Biochemist: The target is the HTH-type transcriptional repressor NicR from Ferrimicrobium: MDGDEGEEFGLFEELRPFGEIVAFMLSILGAMELRSFRVLMTSVSLEPRTFGVLRALADVGSAKQHHLSQLAQVPASTMVAILDELEAADLVSRDPDPGDRRAHQVSLTAQGRDLIERATALAWRHEQEITAGLSANDRKALLDALSLVFRNLKRPG

The starting minibinder is: SLEKAIKFLEKELKLLIEDLKELIRKTKEKGTKSGTKMEYEELIEIIKDQIDFFKWYIEELKKMQ

Predicted structure:
Amino acid sequence: MDGDEGEEFGLFEELRPFGEIVAFMLSILGAMELRSFRVLMTSVSLEPRTFGVLRALADVGSAKQHHLSQLAQVPASTMVAILDELEAADLVSRDPDPGDRRAHQVSLTAQGRDLIERATALAWRHEQEITAGLSANDRKALLDALSLVFRNLKRPG
Amino acid sequence: SLEKAIKFLEKELKLLIEDLKELIRKTKEKGTKSGTKMEYEELIEIIKDQIDFFKWYIEELKKMQ
């Protein structure tokens, strides 16, 4: 374990010249991070998408299903299936909307809140581990650069 | 060294292939709900693309040796 850390630092340098191409490094890091996050969420029996749905719901307290689809960036049909599963697992509930008795608000149950709190703590620890060695200024600069790259990728071709 | 970088990428590729096999197995399990199956199918396509990229990149590094 410890002996490999020095070799991994050297490996980033050895991935040059392709390692100097942002797109290729994003592809490598994206694959590694997706796998790491999936493995992490498995320890609390979550998939990344369901974590995102529960996280979004925890942030707003309650939401209509359509709004939650927008917040979690999940298609409406997929959201219906996710919420059915979460309700069956007693992690969310659907209650009548006070302003429209025919509409329902989605909110976390006590079990759902406990689960998302545990999952969020794991995600935060993971974030700290992958950013270990970066100063606060380095983290901010990285996020700013990635935000610009993200905006460039969203532009029509 | 390029040899160490290639070995690192080959290890990551093996892990991606293992993930792909496991997700395919999960989509075939009895009782898998349709929403979960849809999520697995989307992940399978992503991981297939990642595998193709890693295979390509490893071959490009080998050409540099």
């Amino acid at each position: 374990m410890d002996g490999d850390e020095g070799e991994e630092f050297g490996l980033f340098e050895e991935l040059r010249p392709f390692g100097e191409i942002v797109a290729f490094m994003l592809s490598i890091l994206g694959a590694m991070e997706l796998r790491s996050f999936r493995v992490l969420m498995t320890s609390v029996s979550l998939e990344p998408r369901t974590f995102g749905v529960l996280r979004a719901l925890a942030d707003v307290g309650s939401a209509k299903q359509h709004h939650l689809s927008q917040l979690a960036q999940v298609p409406a049909s997929t959201m219906v299936a996710i919420l059915d599963e979460l309700e069956a697992a007693d992690l969310v509930s659907r209650d009548p909307d006070p302003g429209d008795r025919r509409a329902h608000q989605v909110s976390l149950t006590a079990q759902g809140r406990d689960l998302i709190e545990r999952a969020t703590a794991l995600a935060w620890r993971h974030e700290q581990e992958i950013t270990a060695g970066l100063s606060a200024n380095d983290r901010k600069a990285l996020l700013d650069a990635l935000s610009l790259v993200f905006r460039n990728l969203k532009r029509p071709g | 060294s390029l040899e160490k970088a290639i070995k690192f990428l080959e290890k990551e590729l093996k892990l991606l292939i293992e993930d792909l096999k496991e997700l395919i197995r999960k989509t075939k399990e009895k009782g898998t709900k349709s929403g979960t199956k849809m999520e697995y199918e989307e992940l399978i396509e992503i991981i297939k693309d990642q595998i193709d990229f890693f295979k390509w990149y490893i071959e490009e590094l080998k050409k540099m040796q």

Every structure and binding effect we discuss is predicted by computation, not measured.

What is the expected outcome of mutating binder Leu23 to Trp and Tyr57 to Ile?

Structural biologist: Probably unchanged binding. Trp23 gains packing against target Arg38 and Glu47, while Ile57 keeps target Phe18 but loses Leu15 and Ile28. These effects may cancel. The starting design remains our reference, on which candidates are built.

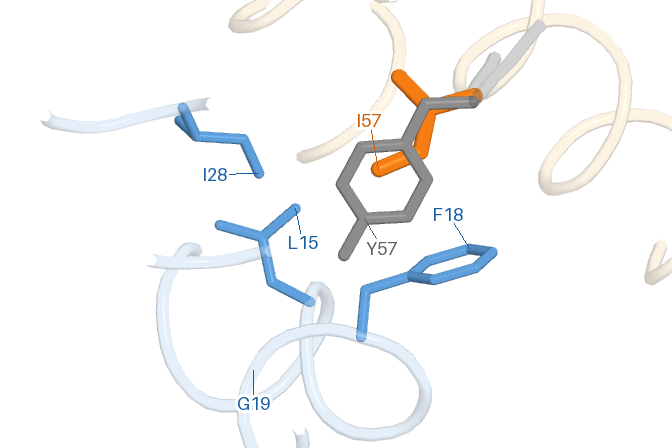
Tyr57 to Ile, with the old side chain gray, the new one orange, and target residues including Leu15, Phe18 and Ile28 blue. Here and below, any dashes link polar atoms that lie close in one sampled model; a bond that most other predictions lack is treated as absent in the text.

Biochemist: If I introduce Glu39 to Asp, Gln50 to Asp and Trp56 to Tyr, does binding go down?

Structural biologist: Yes, it is predicted to drop. The original residues touch target Arg49, Ala31 and Phe24, respectively. This candidate cannot be placed reliably, so the cause is unclear.

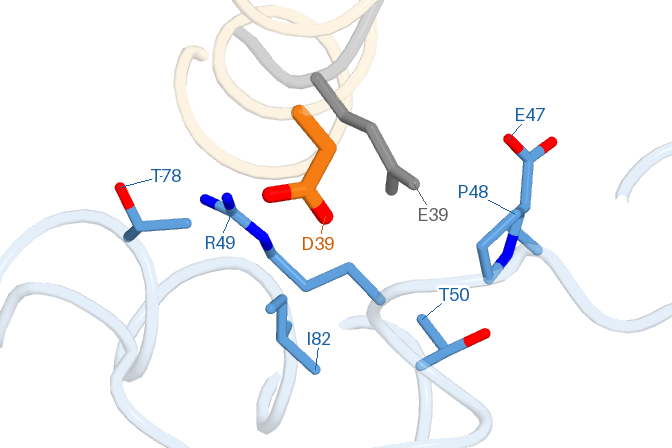
Glu39 to Asp, near target Glu47, Arg49 and Thr50.

Biochemist: Does a candidate with Phe54 to Val and Met64 to Ala bind more tightly than the reference?

Structural biologist: No, less tightly in the prediction, with no dependable binding geometry. Valine may be too small to replace Phe54 against target Ile28 and Ala31, though Met64's packing on target Pro17 and Phe18 is also at stake.

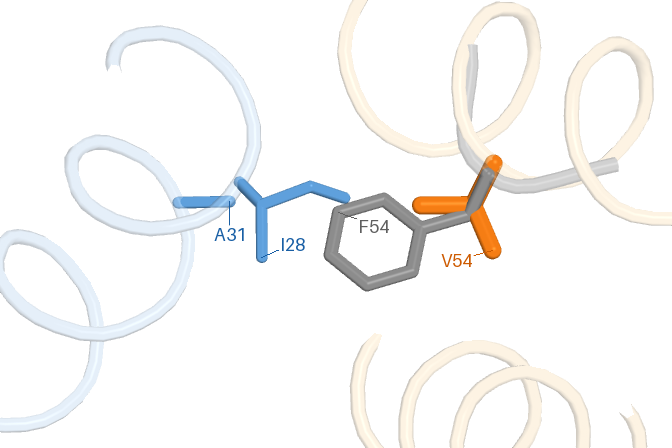
Phe54 to Val, near target Ile28 and Ala31.

Biochemist: What consequence do Leu43 to Trp and Phe53 to Gln have?

Structural biologist: Essentially none for predicted binding. Trp43 adds target Leu34 and Pro48, perhaps offsetting the loss of Phe53's ring from target Phe24 and Ile28.

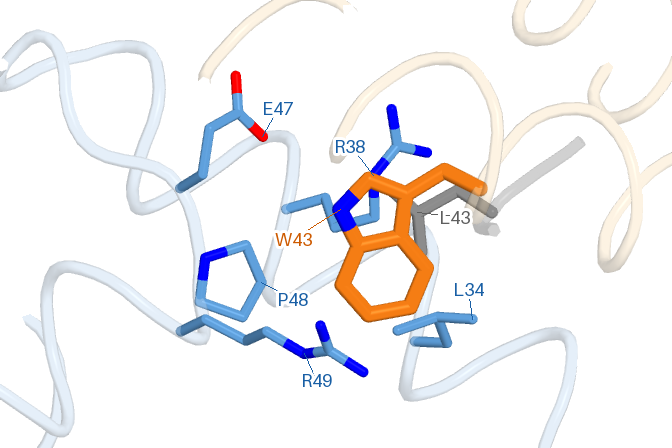
Leu43 to Trp, near target Leu34, Arg38 and Pro48.

Biochemist: Is complex formation favored or disfavored by Phe8 to Leu and Phe54 to Pro?

Structural biologist: Disfavored, as modelled, and the binder's placement is uncertain. Proline may disrupt the binder's second helix, and leucine may cover target Leu11 and Met32 less well than Phe8.

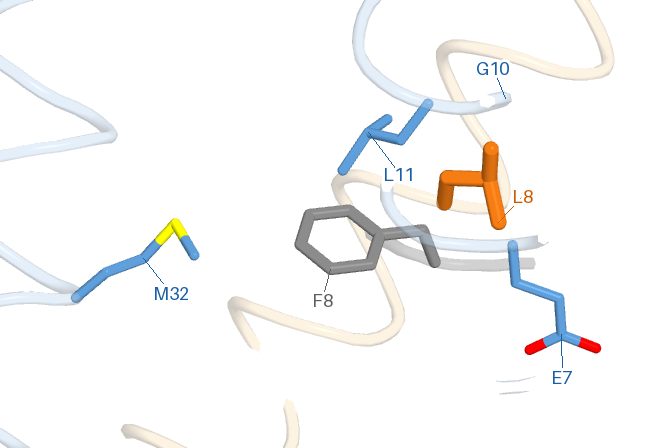
Phe8 to Leu, near target Leu11 and Met32.

Biochemist: Is Glu29 to Lys with Met64 to Gln an upgrade or a downgrade?

Structural biologist: A predicted sideways move. Loop position 29 has no lasting target contact either way, and Gln64 keeps target Pro17 while releasing Phe18.

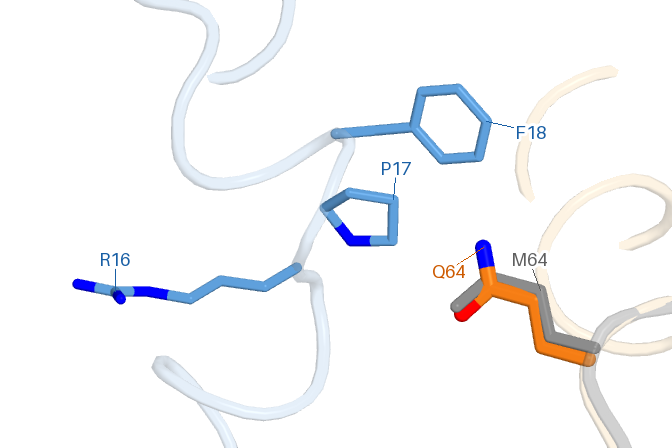
Met64 to Gln, near target Pro17 and Phe18.

Biochemist: What should I expect from Leu43 to Phe and Leu61 to Val?

Structural biologist: Probably unchanged binding. Phe43 adds target Leu34 and Pro48, and Val61 trades target Phe18 for Leu15. Binder Asp19 loses its salt bridge to target Arg35, possibly cancelling any gain.

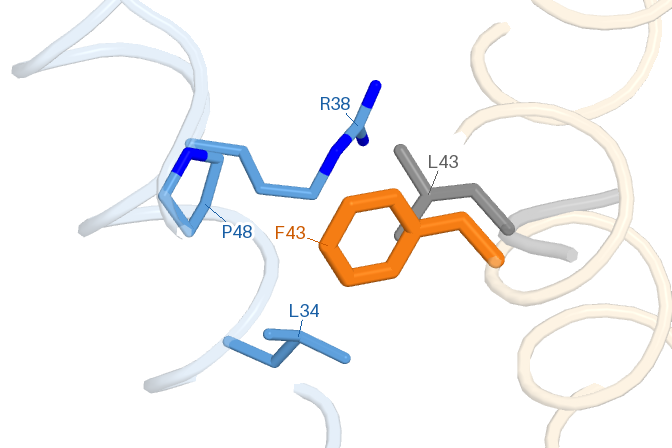
Leu43 to Phe, near target Leu34, Arg38 and Pro48.

Biochemist: With Ser1 to Arg and Glu39 to Ser, does binding go down?

Structural biologist: No, it is expected to hold steady. Ser39 removes a negative charge beside target Glu47, but forfeits packing and a hydrogen bond to target Arg49's backbone. Position 1 also loses its backbone hydrogen bond to target Glu14.

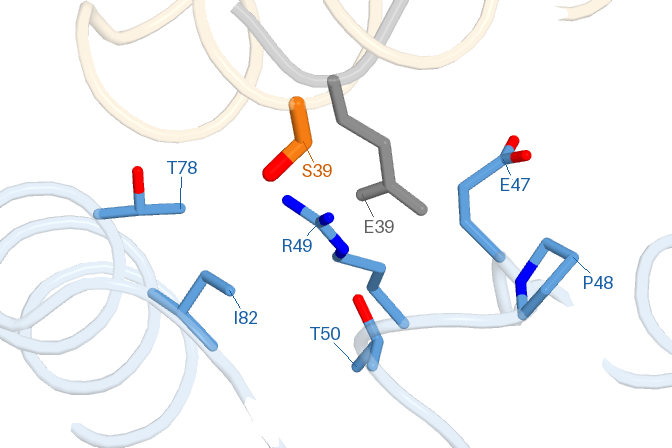
Glu39 to Ser, near target Glu47, Arg49 and Ile82.

Biochemist: Does Lys26 to Asn with Phe54 to His bind more tightly than the reference?

Structural biologist: No, predicted binding is weaker, and no trustworthy arrangement emerges. Lys26 has no consistent target contact, so I suspect the more polar histidine suits target Ile28 and Ala31 poorly.

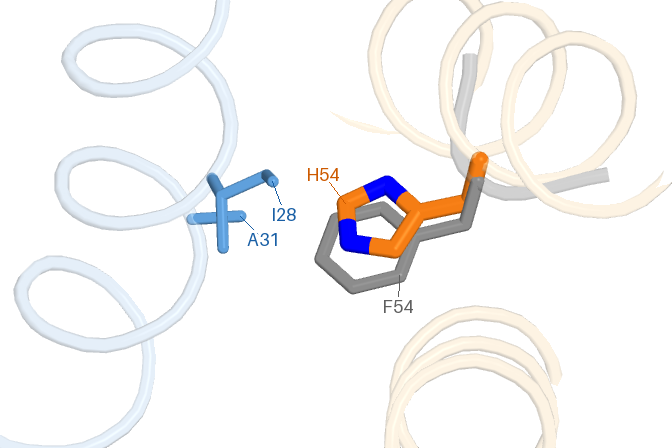
Phe54 to His, near target Ile28 and Ala31.

Biochemist: What follows from changing binder Leu15 to Trp, Leu43 to Tyr and Trp56 to Leu?

Structural biologist: Computed binding is about the same. Trp15 still lies against target Arg35, Tyr43 adds target Pro48, and Leu56 lets go of target Phe24. The starting design is still the reference.

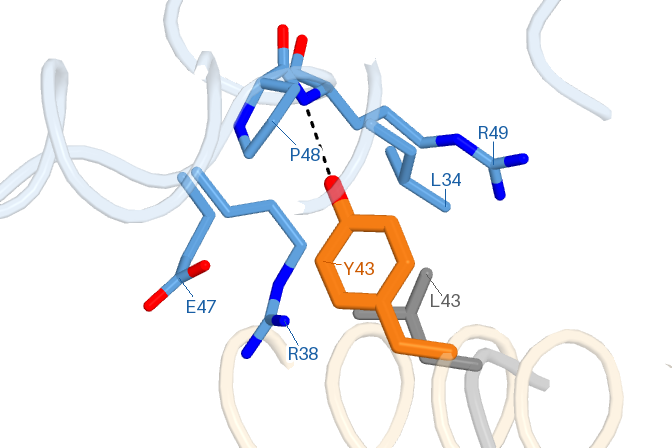
Leu43 to Tyr, near target Arg38 and Pro48.

Biochemist: Do Lys4 to Arg and Glu39 to Gln favor or disfavor the complex?

Structural biologist: They strongly favor it in the prediction, and this becomes the reference. Gln39 removes the like charge beside target Glu47, keeps the hydrogen bond to target Arg49's backbone, and adds hydrogen bonds to target Thr50 and packing on Ile82. Unlike serine, glutamine sheds the charge without sacrificing reach. Arg4 also settles against target Glu14, so either mutation could contribute.

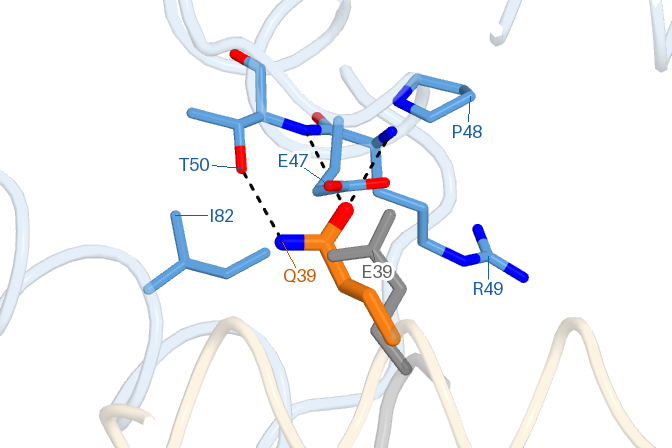
Glu39 to Gln, near target Glu47, Arg49, Thr50 and Ile82.

Biochemist: Is adding Ser34 to Lys and Tyr57 to Phe an upgrade or a downgrade?

Structural biologist: A predicted upgrade, and both carry forward. Lys34 rests on target Ala81, which serine only grazes. Phe57 keeps target Leu15, Phe18 and Ile28 and adds Phe24; this hydrophobic patch may prefer a ring without a hydroxyl.

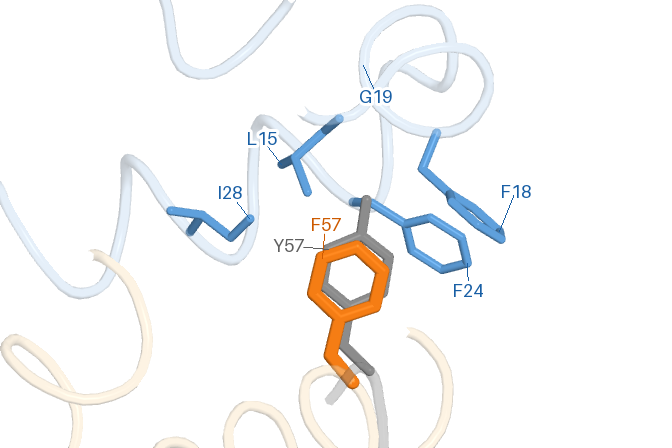
Tyr57 to Phe, near target Leu15, Phe18, Phe24 and Ile28.

Biochemist: What is the expected outcome of Lys33 to Pro, Asp49 to Ser and Met64 to Ala?

Structural biologist: Probably improved binding, so all three join the reference. Position 33 still touches target Glu85, position 64 still touches target Phe18, and position 49 has no stable partner. Binder Leu2 gains target Leu15, but the contacts do not clearly explain the improvement.

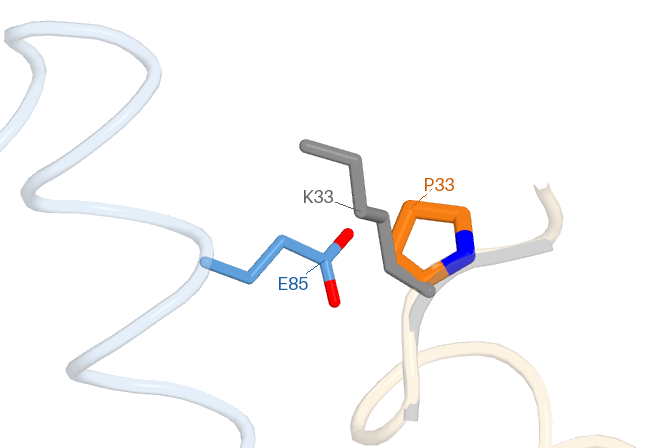
Lys33 to Pro, near target Glu85.

Biochemist: If I introduce Ala5 to Lys and Thr36 to Lys, does binding go down?

Structural biologist: Yes, predicted binding drops sharply. Lys5 forms a salt bridge with target Glu14 but loses alanine's packing on target Leu15, and neighboring binder residues lose contacts too, suggesting crowding. Lys36 keeps the backbone hydrogen bond to target Glu85 but lacks threonine's side-chain bond.

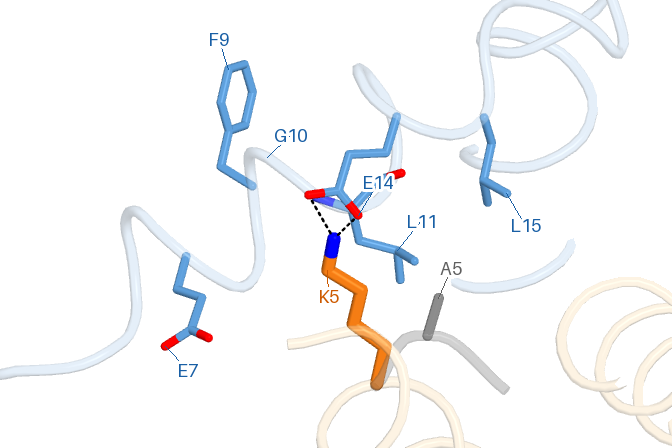
Ala5 to Lys, near target Leu11, Glu14 and Leu15.

Biochemist: Does the candidate with Ile46 to Met, Phe53 to Leu and Leu61 to Val bind more tightly than the reference?

Structural biologist: No, far less tightly, as modelled. Met46 gains target Leu34 and Val61 keeps its partners, but Leu53 loses target Phe24 and Ile28. Binder Trp56 and Phe57 also lose packing, suggesting that these rings support one another.

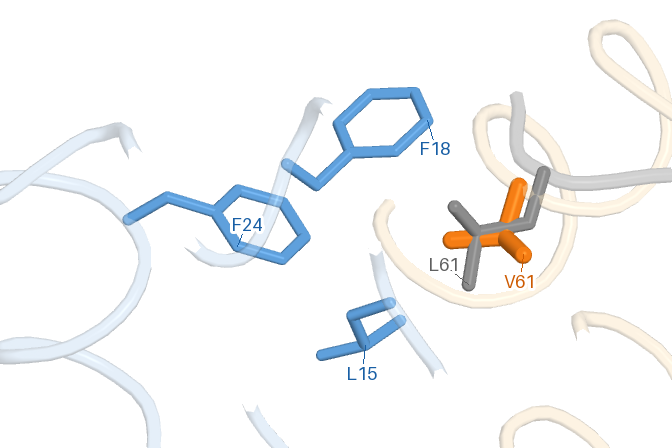
Leu61 to Val, near target Leu15, Phe18 and Phe24.

Biochemist: What do Lys34 to Tyr and Gly35 to Phe do to binding?

Structural biologist: It is predicted to weaken. Tyr34 keeps target Ala81, and Phe35 reaches target Arg49, Thr50 and Ile82, but binder Met38 loses target Ser77. The added ring may crowd the site binder Gln39 already occupies.

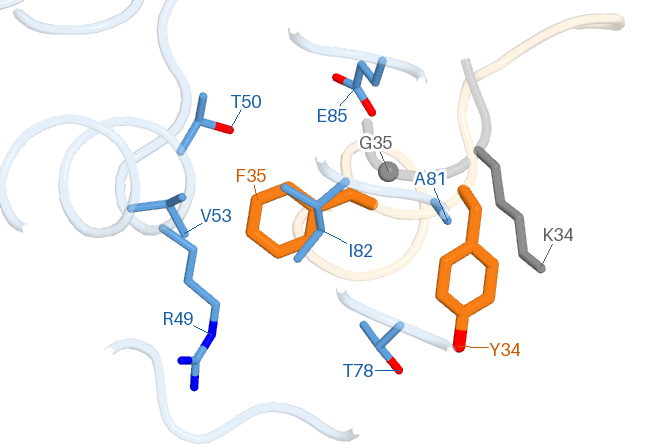
Gly35 to Phe and Lys34 to Tyr, near target Arg49, Thr50, Ala81 and Ile82.

Biochemist: Is the complex favored or disfavored by Arg4 to Ser, Leu9 to His and Thr36 to Ser?

Structural biologist: Strongly disfavored, by prediction. Ser4 loses arginine's salt bridge to target Glu14 and packing on Phe9, while His9 only brushes target Ile28, where leucine packs. Ser36 retains the hydrogen bonds to target Glu85, making the other mutations likelier causes.

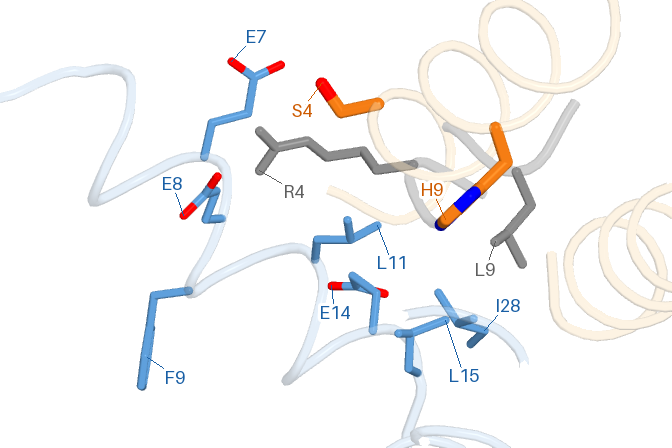
Arg4 to Ser and Leu9 to His, near target Phe9, Glu14 and Ile28.

Biochemist: Which design is best overall?

Structural biologist: The one combining Lys4 to Arg, Lys33 to Pro, Ser34 to Lys, Glu39 to Gln, Asp49 to Ser, Tyr57 to Phe and Met64 to Ala. Its interface is confidently modelled, and its predicted binding is far better than the starting design's.

Its sequence is: SLERAIKFLEKELKLLIEDLKELIRKTKEKGTPKGTKMQYEELIEIIKSQIDFFKWFIEELKKAQ

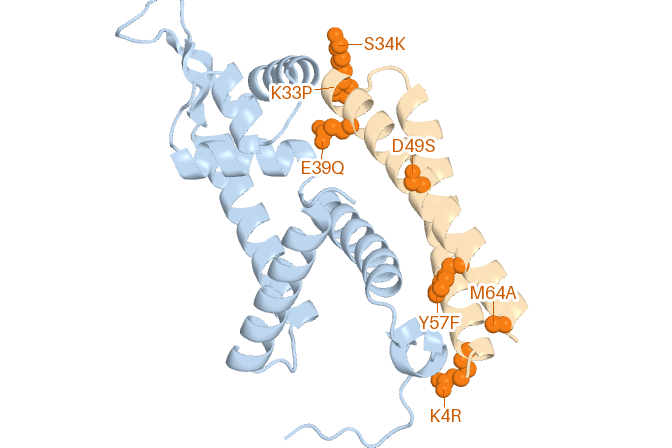
The final complex, with the target pale blue, the binder pale orange and side chains that differ from the start as orange spheres.

Biochemist: So what does this target want from a binder?

Structural biologist: The mutations come in groups, so individual roles are inferred. The predictions favor aromatic rings at binder positions 53, 54 and 57, with leucines at 9 and 61, covering target Leu15, Phe18, Phe24, Ile28 and Ala31. Binder Phe8 extends that cover to target Leu11 and Met32.

Around this core, they favor arginine at 4 for target Glu14, a small hydroxyl side chain at 36 for target Glu85, and neutral glutamine at 39 to bond with target Arg49 and Thr50 without repelling Glu47. Binder positions 43 and 64 appear tolerant.

They disfavor candidates that replace Phe54 with something small, polar or helix-breaking, shrink Phe53 and Leu61 together, or add bulk at positions 5 and 35, even when that bulk makes new contacts.